We start with a helical minibinder of 76 residues that has no well-defined way of sitting on its target, a PilZ domain-containing protein from Alphaproteobacteria.

Here is the target: MFANRRQSERRACRNVAKIQMGTGSLPRDCMITDISSGGVKVIAEYLEIPEEFTIILSSGGPRQCRLAWRIGHEFGAQFVD

And here is the starting design: SSLLSGFSEEERARLTAVADQIIERAERMGMSVEEHFERLVEQNIIDFPFDIIMGARGSEEAREVFLELLLERARQ

This is the structural model for those sequences.
Amino acid sequence: MFANRRQSERRACRNVAKIQMGTGSLPRDCMITDISSGGVKVIAEYLEIPEEFTIILSSGGPRQCRLAWRIGHEFGAQFVD
Amino acid sequence: SSLLSGFSEEERARLTAVADQIIERAERMGMSVEEHFERLVEQNIIDFPFDIIMGARGSEEAREVFLELLLERARQ
């Protein structure tokens, strides 16, 4: 029996977004490569990614995130808002 | 371990790094590793590493192997 255990569809994409890593910091450019209702995969060079941060989507506005994993310049994050 | 058979050295390192990060975060959150992993799967977040490494969206077999890796490493 094939069962889809995911609650949300994941879509590959190449959308430019902003990442804000603190209330006093300027948003930085990043690229979203996969997105679902539960989270995102992001490419962002030369950034120290904190445990919690905001991703500002070009069409969806700000989303509160928690870091789930990181490998080099790629990371996955959960939406927590 | 044979769990990672068929992956390159780089792929093994990436899978292990993700596994260790999931374990560390589960501990910090006061959750079991299995519970935290299941939440990430339900939120469609964990398949991202498999998709990157294997060039496809995650599969049931890849998920099961990764869960076994998580549980093996968490017991150490």
């Amino acid at each position: 029996m094939f069962a889809n255990r995911r609650q949300s569809e994941r879509r590959a994409c190449r959308n430019v977004a902003k990442i804000q890593m603190g209330t006093g910091s300027l948003p930085r450019d990043c690229m979203i490569t996969d997105i679902s209702s539960g989270g995102v995969k992001v490419i962002a060079e030369y950034l120290e990614i904190p445990e919690e941060f905001t991703i500002i989507l070009s069409s969806g506005g700000p989303r509160q995130c928690r870091l789930a994993w990181r490998i080099g310049h790629e990371f996955g994050a959960q939406f927590v808002d | 371990s044979s769990l990672l058979s068929g992956f390159s050295e780089e792929e093994r390192a990436r899978l292990t790094a993700v596994a260790d990060q999931i374990i560390e975060r589960a501990e910090r959150m006061g959750m079991s590793v299995e519970e935290h992993f299941e939440r990430l799967v339900e939120q469609n977040i964990i398949d991202f590493p498999f998709d990157i490494i294997m060039g496809a969206r995650g599969s049931e077999e890849a998920r099961e192997v990764f869960l076994e890796l998580l549980l093996e490493r968490a017991r150490q």

Every structure, and the effect of every substitution, is inferred by computation rather than measured. Each variant is built on the best design so far, which we call the incumbent.

Once N44F is made, in a binder loop, the predicted interaction stays about as it was. Neither version settles into a definite position, so we cannot say what the ring touches, and we keep N44.

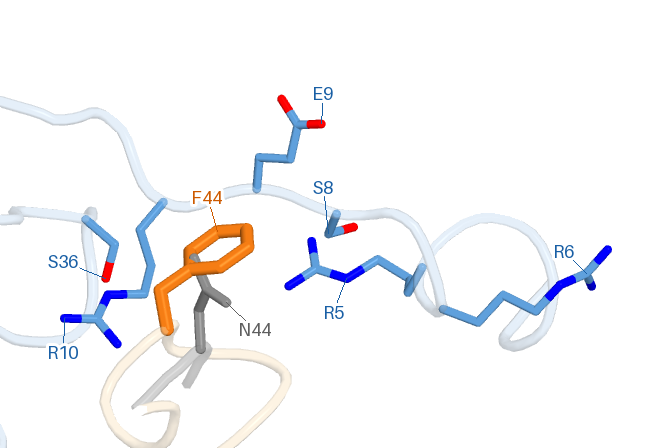
N44F near target R5, R6, S8, E9, R10 and S36, with the old side chain gray, the new one orange and target residues blue. In every panel, a dashed line is a polar contact in that particular model; the description keeps to bonds found in a majority of the models.

If E42Q in helix 2 and I45F in helix 3 were made together, binding would probably be compromised, according to the prediction. One removes a charge and the other adds bulk, but with the placement still uncertain, no contact explains the loss.

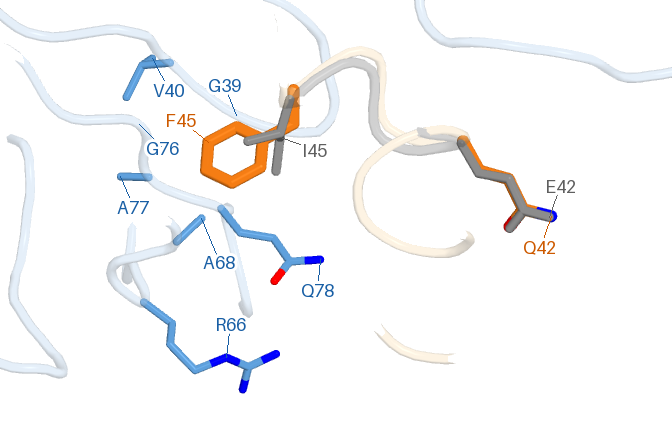
E42Q and I45F, with target residues including V40, R66, A68 and Q78.

For the binder carrying R39E and Q43S, both in helix 2, the predicted association is favored over the incumbent, and a definite pose appears. Binder E39 forms a salt bridge with target R66, which the old arginine may have repelled. Binder S43 rests against target G38 and makes a backbone hydrogen bond to target S36, plus a hydrogen bond to target Q78. We cannot divide the credit, and both substitutions are carried forward.

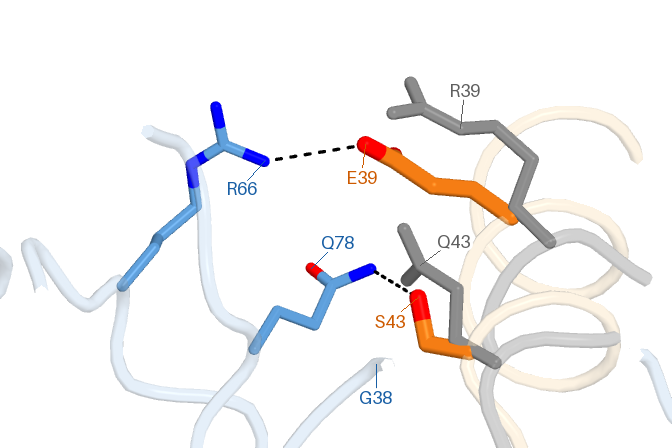
R39E and Q43S, with target G38, R66 and Q78.

The binder with E60R, in helix 4, is predicted to underperform this new incumbent. Neither side chain keeps a lasting contact with the target, so contacts do not explain it. Added positive charge may simply be unwelcome near such an arginine-rich partner.

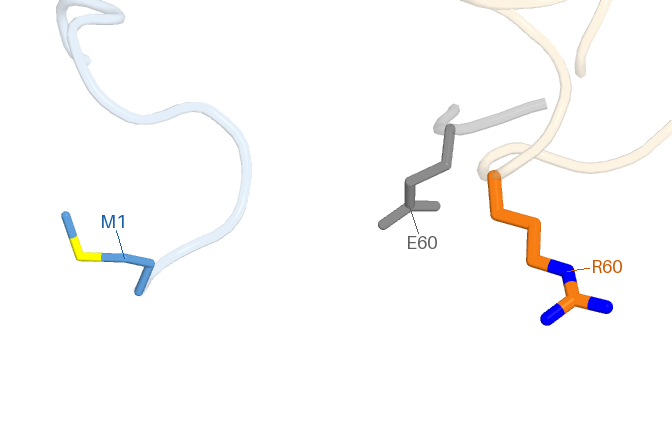
E60R, with target M1.

The D47Q variant, altered in helix 3, is expected to lose affinity. The aspartate only grazes target R10, whereas the glutamine lies against it. Apparently a negative charge near that arginine is worth more than closer packing.

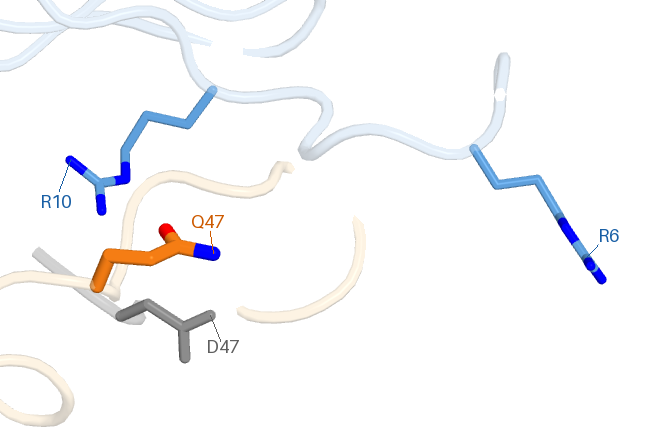
D47Q, with target R6 and R10.

The computed consequence of S43L, back in helix 2, is greatly weakened binding. Where serine engages target S36, G38 and Q78, leucine leaves the binder without a reliable placement. A branched, oily side chain probably fits poorly in this close, polar spot.

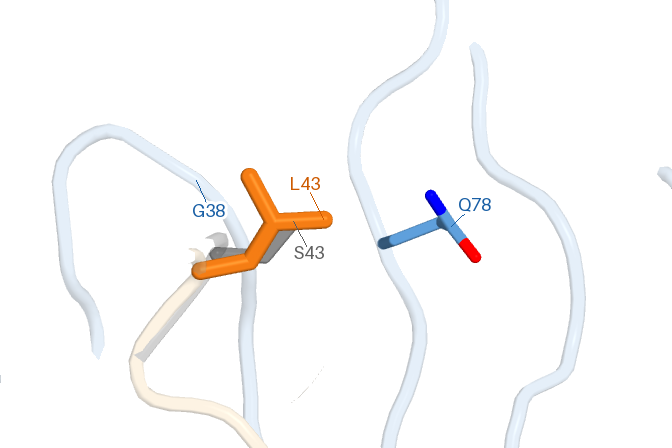
S43L, with target G38 and Q78.

Once P49D is made in helix 3, the modelled interaction is severely undermined. The proline sits against target W69, and with aspartate the whole pose becomes uncertain. Pressing a carboxylate against tryptophan would strip away its water with little in return, which may be the reason.

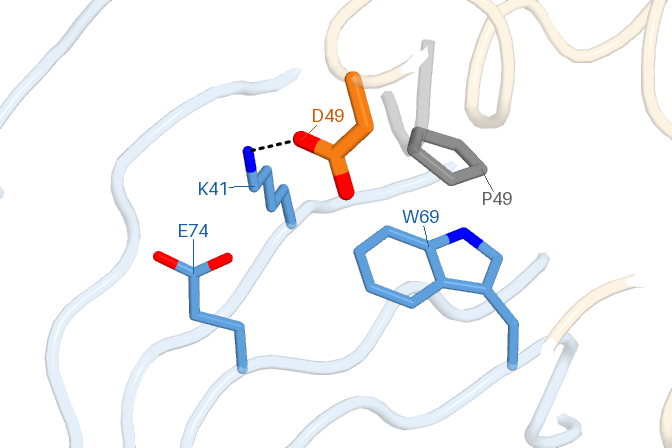
P49D, with target K41, W69 and E74.

If R14F were made in helix 1, we would expect binding to be badly compromised. The arginine leans on target I71, which might seem a good partner for phenylalanine, yet the variant has no dependable pose. Perhaps this position needs a flexible chain that can pack while keeping a charged tip in water.

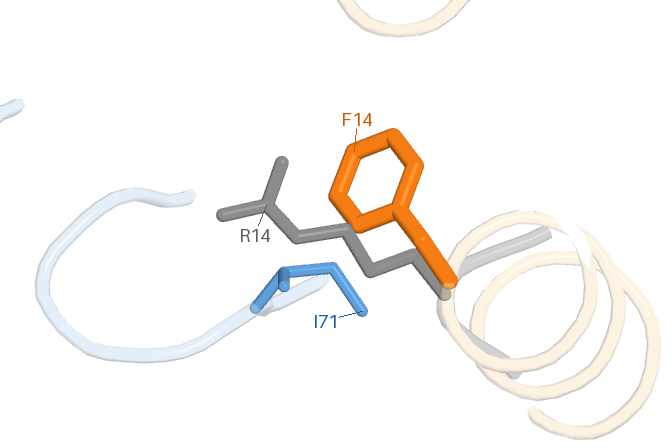
R14F, with target I71.

For the binder carrying F48Q in helix 3 and R63E in helix 4, the computed association is disfavored relative to the incumbent. Binder F48 nestles among target R10, D34, V40, K41 and W69, while binder R63 touches target F2. With both replaced, the placement is unresolved. Losing the ring is a plausible cause, but we cannot separate it from the charge reversal.

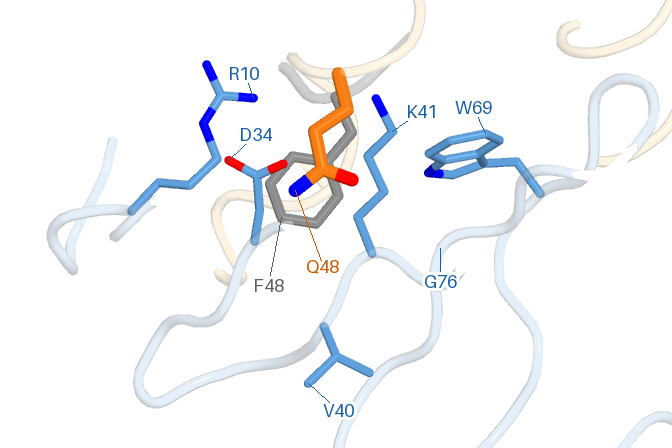
F48Q, with target R10, D34, V40, K41, W69 and G76.

The binder with I52S, in helix 3, is predicted to outbind the incumbent by a wide margin. The isoleucine has no consistent partner, whereas serine hydrogen bonds to both K41 and E74 on the target's strands. A small hydroxyl can donate and accept, which seems to suit this oppositely charged pair. Although binder I45 loses touch with target A77, S52 joins the incumbent.

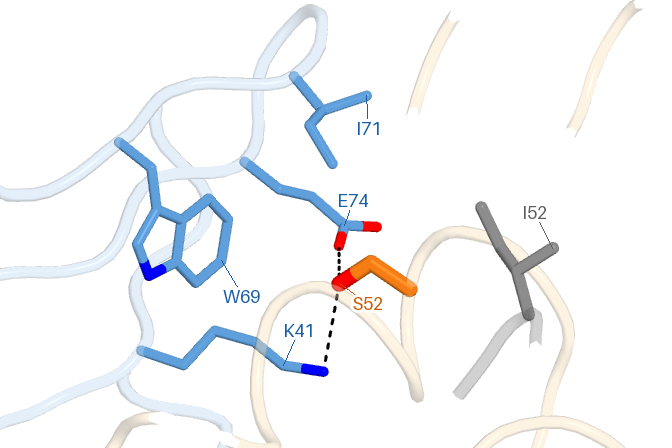
I52S, with the old binder laid onto the new pose beside target K41, W69, I71 and E74.

The variant with E42K in helix 2 and I53V in helix 3 is expected to lose a great deal of affinity. Position 42 has no stable contact either way, while the shorter valine gives up the isoleucine's contact with target I71. Binder R25, M29 and N44 also let go of target L67, R66 and S36, despite gains elsewhere that include a salt bridge from binder R14 to target E74. Lost packing, added positive charge or both could be responsible.

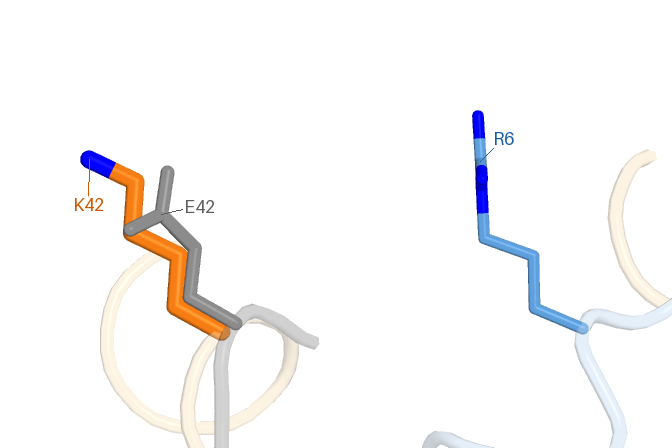
E42K, with target R6.

The predicted consequence of L40F, in helix 2, is much weaker binding. Leucine lies against target Q78, and phenylalanine meets target A68 instead. Nearby helix 2 residues pick up target F2 and R5, while binder N44 leaves target S36. The larger ring may be nudging the helix into a poorer fit.

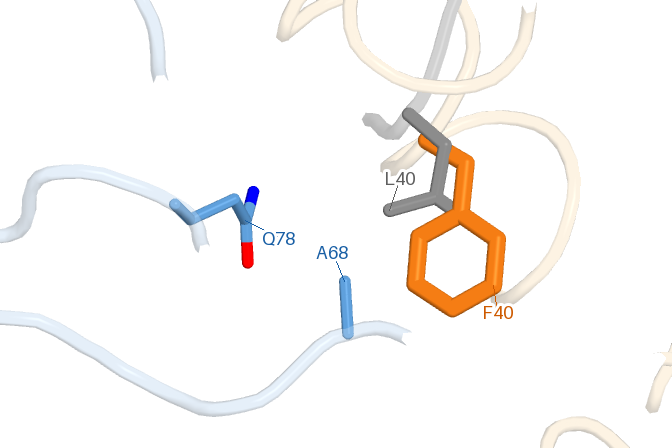
L40F, with target A68 and Q78.

Once I53P is made, the computed interaction is undermined. The contact with target I71 disappears and the binder shifts. Its I45 gains contacts with target V40, W69 and G76, but its F48 comes away from target R10 and D34. Proline lacks isoleucine's reach and may also distort helix 3.

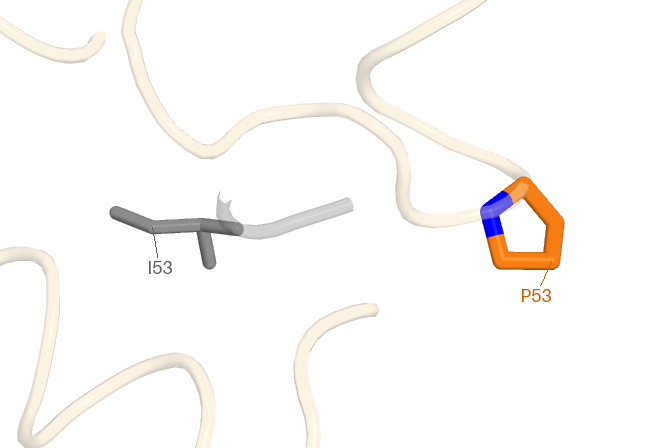
I53P, with the old binder laid onto the new pose and no target residue near enough to draw.

If E39L were made, predicted binding would be sharply compromised. The salt bridge to target R66 goes, leucine merely brushes target Q78, and binder F48 loses target R10, D34 and V40. Here position 39 changes alone, which supports the idea that its carboxylate helps seat the binder.

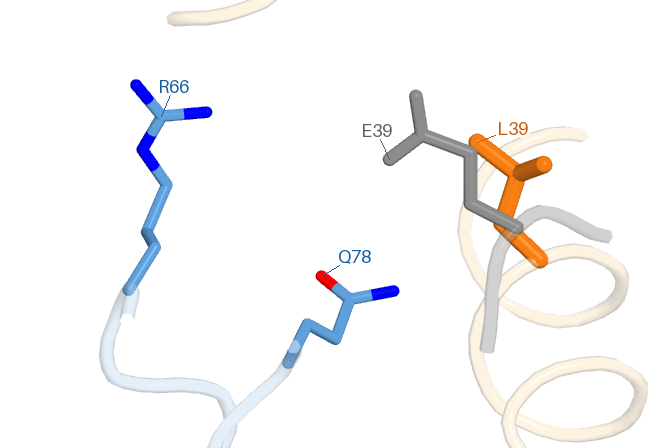
E39L, with target R66 and Q78.

For the binder carrying P49A, the modelled association is strongly favored over the incumbent. Alanine touches target W69 just as proline does, so the contact changes lie elsewhere. Binder I45 gains a backbone hydrogen bond to target W69 and packing against target A77. Binder E39 replaces S43 as the hydrogen-bond partner of target Q78, and binder F48 leaves target W69. Alanine probably lets helix 3 settle more comfortably while staying nonpolar, unlike aspartate. We carry A49 forward.

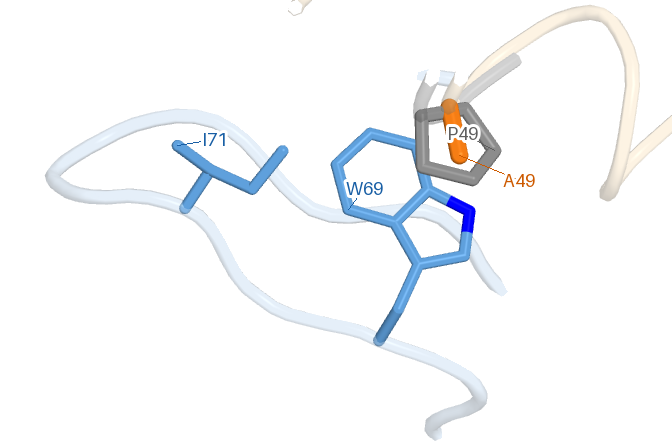
P49A, with target W69 and I71.

The binder with S43Q and S52I, which restores two starting residues, is predicted to underperform the incumbent. Glutamine keeps the contacts with target S36 and G38 and adds a hydrogen bond to target Q78. Isoleucine now lies against target K41, W69, I71 and E74, but cannot make serine's hydrogen bonds. Given what I52S does alone, their loss is the likelier cause, though this pair does not isolate it.

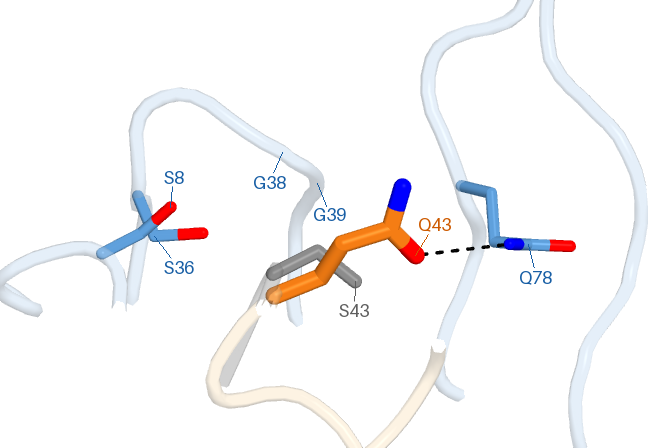
S43Q, with target S8, S36, G38, G39 and Q78.

The M29R variant, altered in helix 1, is expected to keep roughly the incumbent's affinity. Both long side chains lie along target R66. Arginine brings a like charge close, apparently at little net cost, and we keep M29.

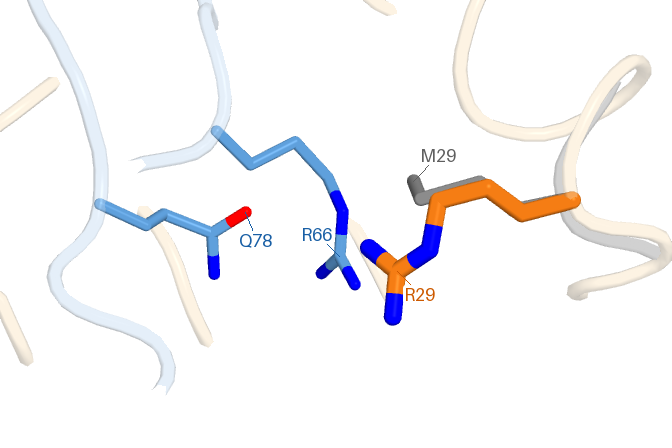
M29R, with target R66 and Q78.

The best design overall therefore carries R39E, Q43S, P49A and I52S. It has a well-defined modelled interface and is predicted to bind far better than the start.

Here is its sequence: SSLLSGFSEEERARLTAVADQIIERAERMGMSVEEHFEELVESNIIDFAFDSIMGARGSEEAREVFLELLLERARQ

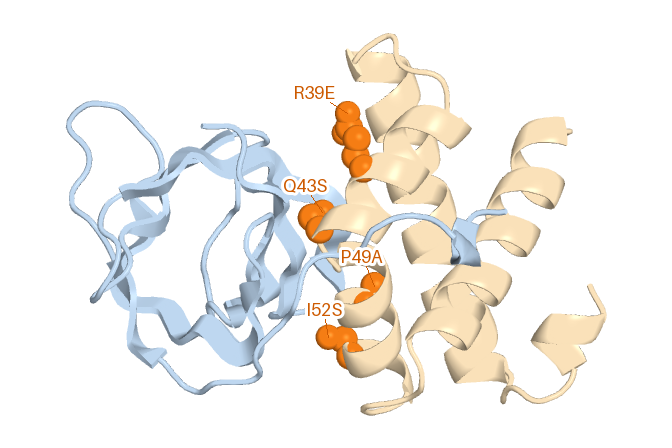
The whole final complex, with the target pale blue, the binder pale orange and side chains that differ from the start as orange spheres.

So what does this target want from a binder? In helix 3, the predictions favor nonpolar packing against the target's strands: I45 on target G39, A77 and Q78, the ring of F48 among target R10, D34, I35, V40 and K41, and I53 reaching target I71. Between these, they favor two small residues, alanine at 49 against target W69 and serine at 52 bridging target K41 and E74.

In helix 2, they favor glutamate at 39 near target R66 and Q78, leucine at 40 against target A68 and Q78, and a polar residue such as serine at 43. In helix 1, they favor keeping R14 on target I71. Salt bridges complete the modelled interface, from binder R25 and R28 to target E51, binder E38 to target R5 and binder D51 to target R10, though no variant tests them.

The predictions argue against large hydrophobic replacements at binder positions 14, 40 and 43, an acid at 49, and proline at 49 or 53. They also discourage giving up the binder's acidic residues, since every variant that does so, alone or in a pair, fares worse against this arginine-rich target.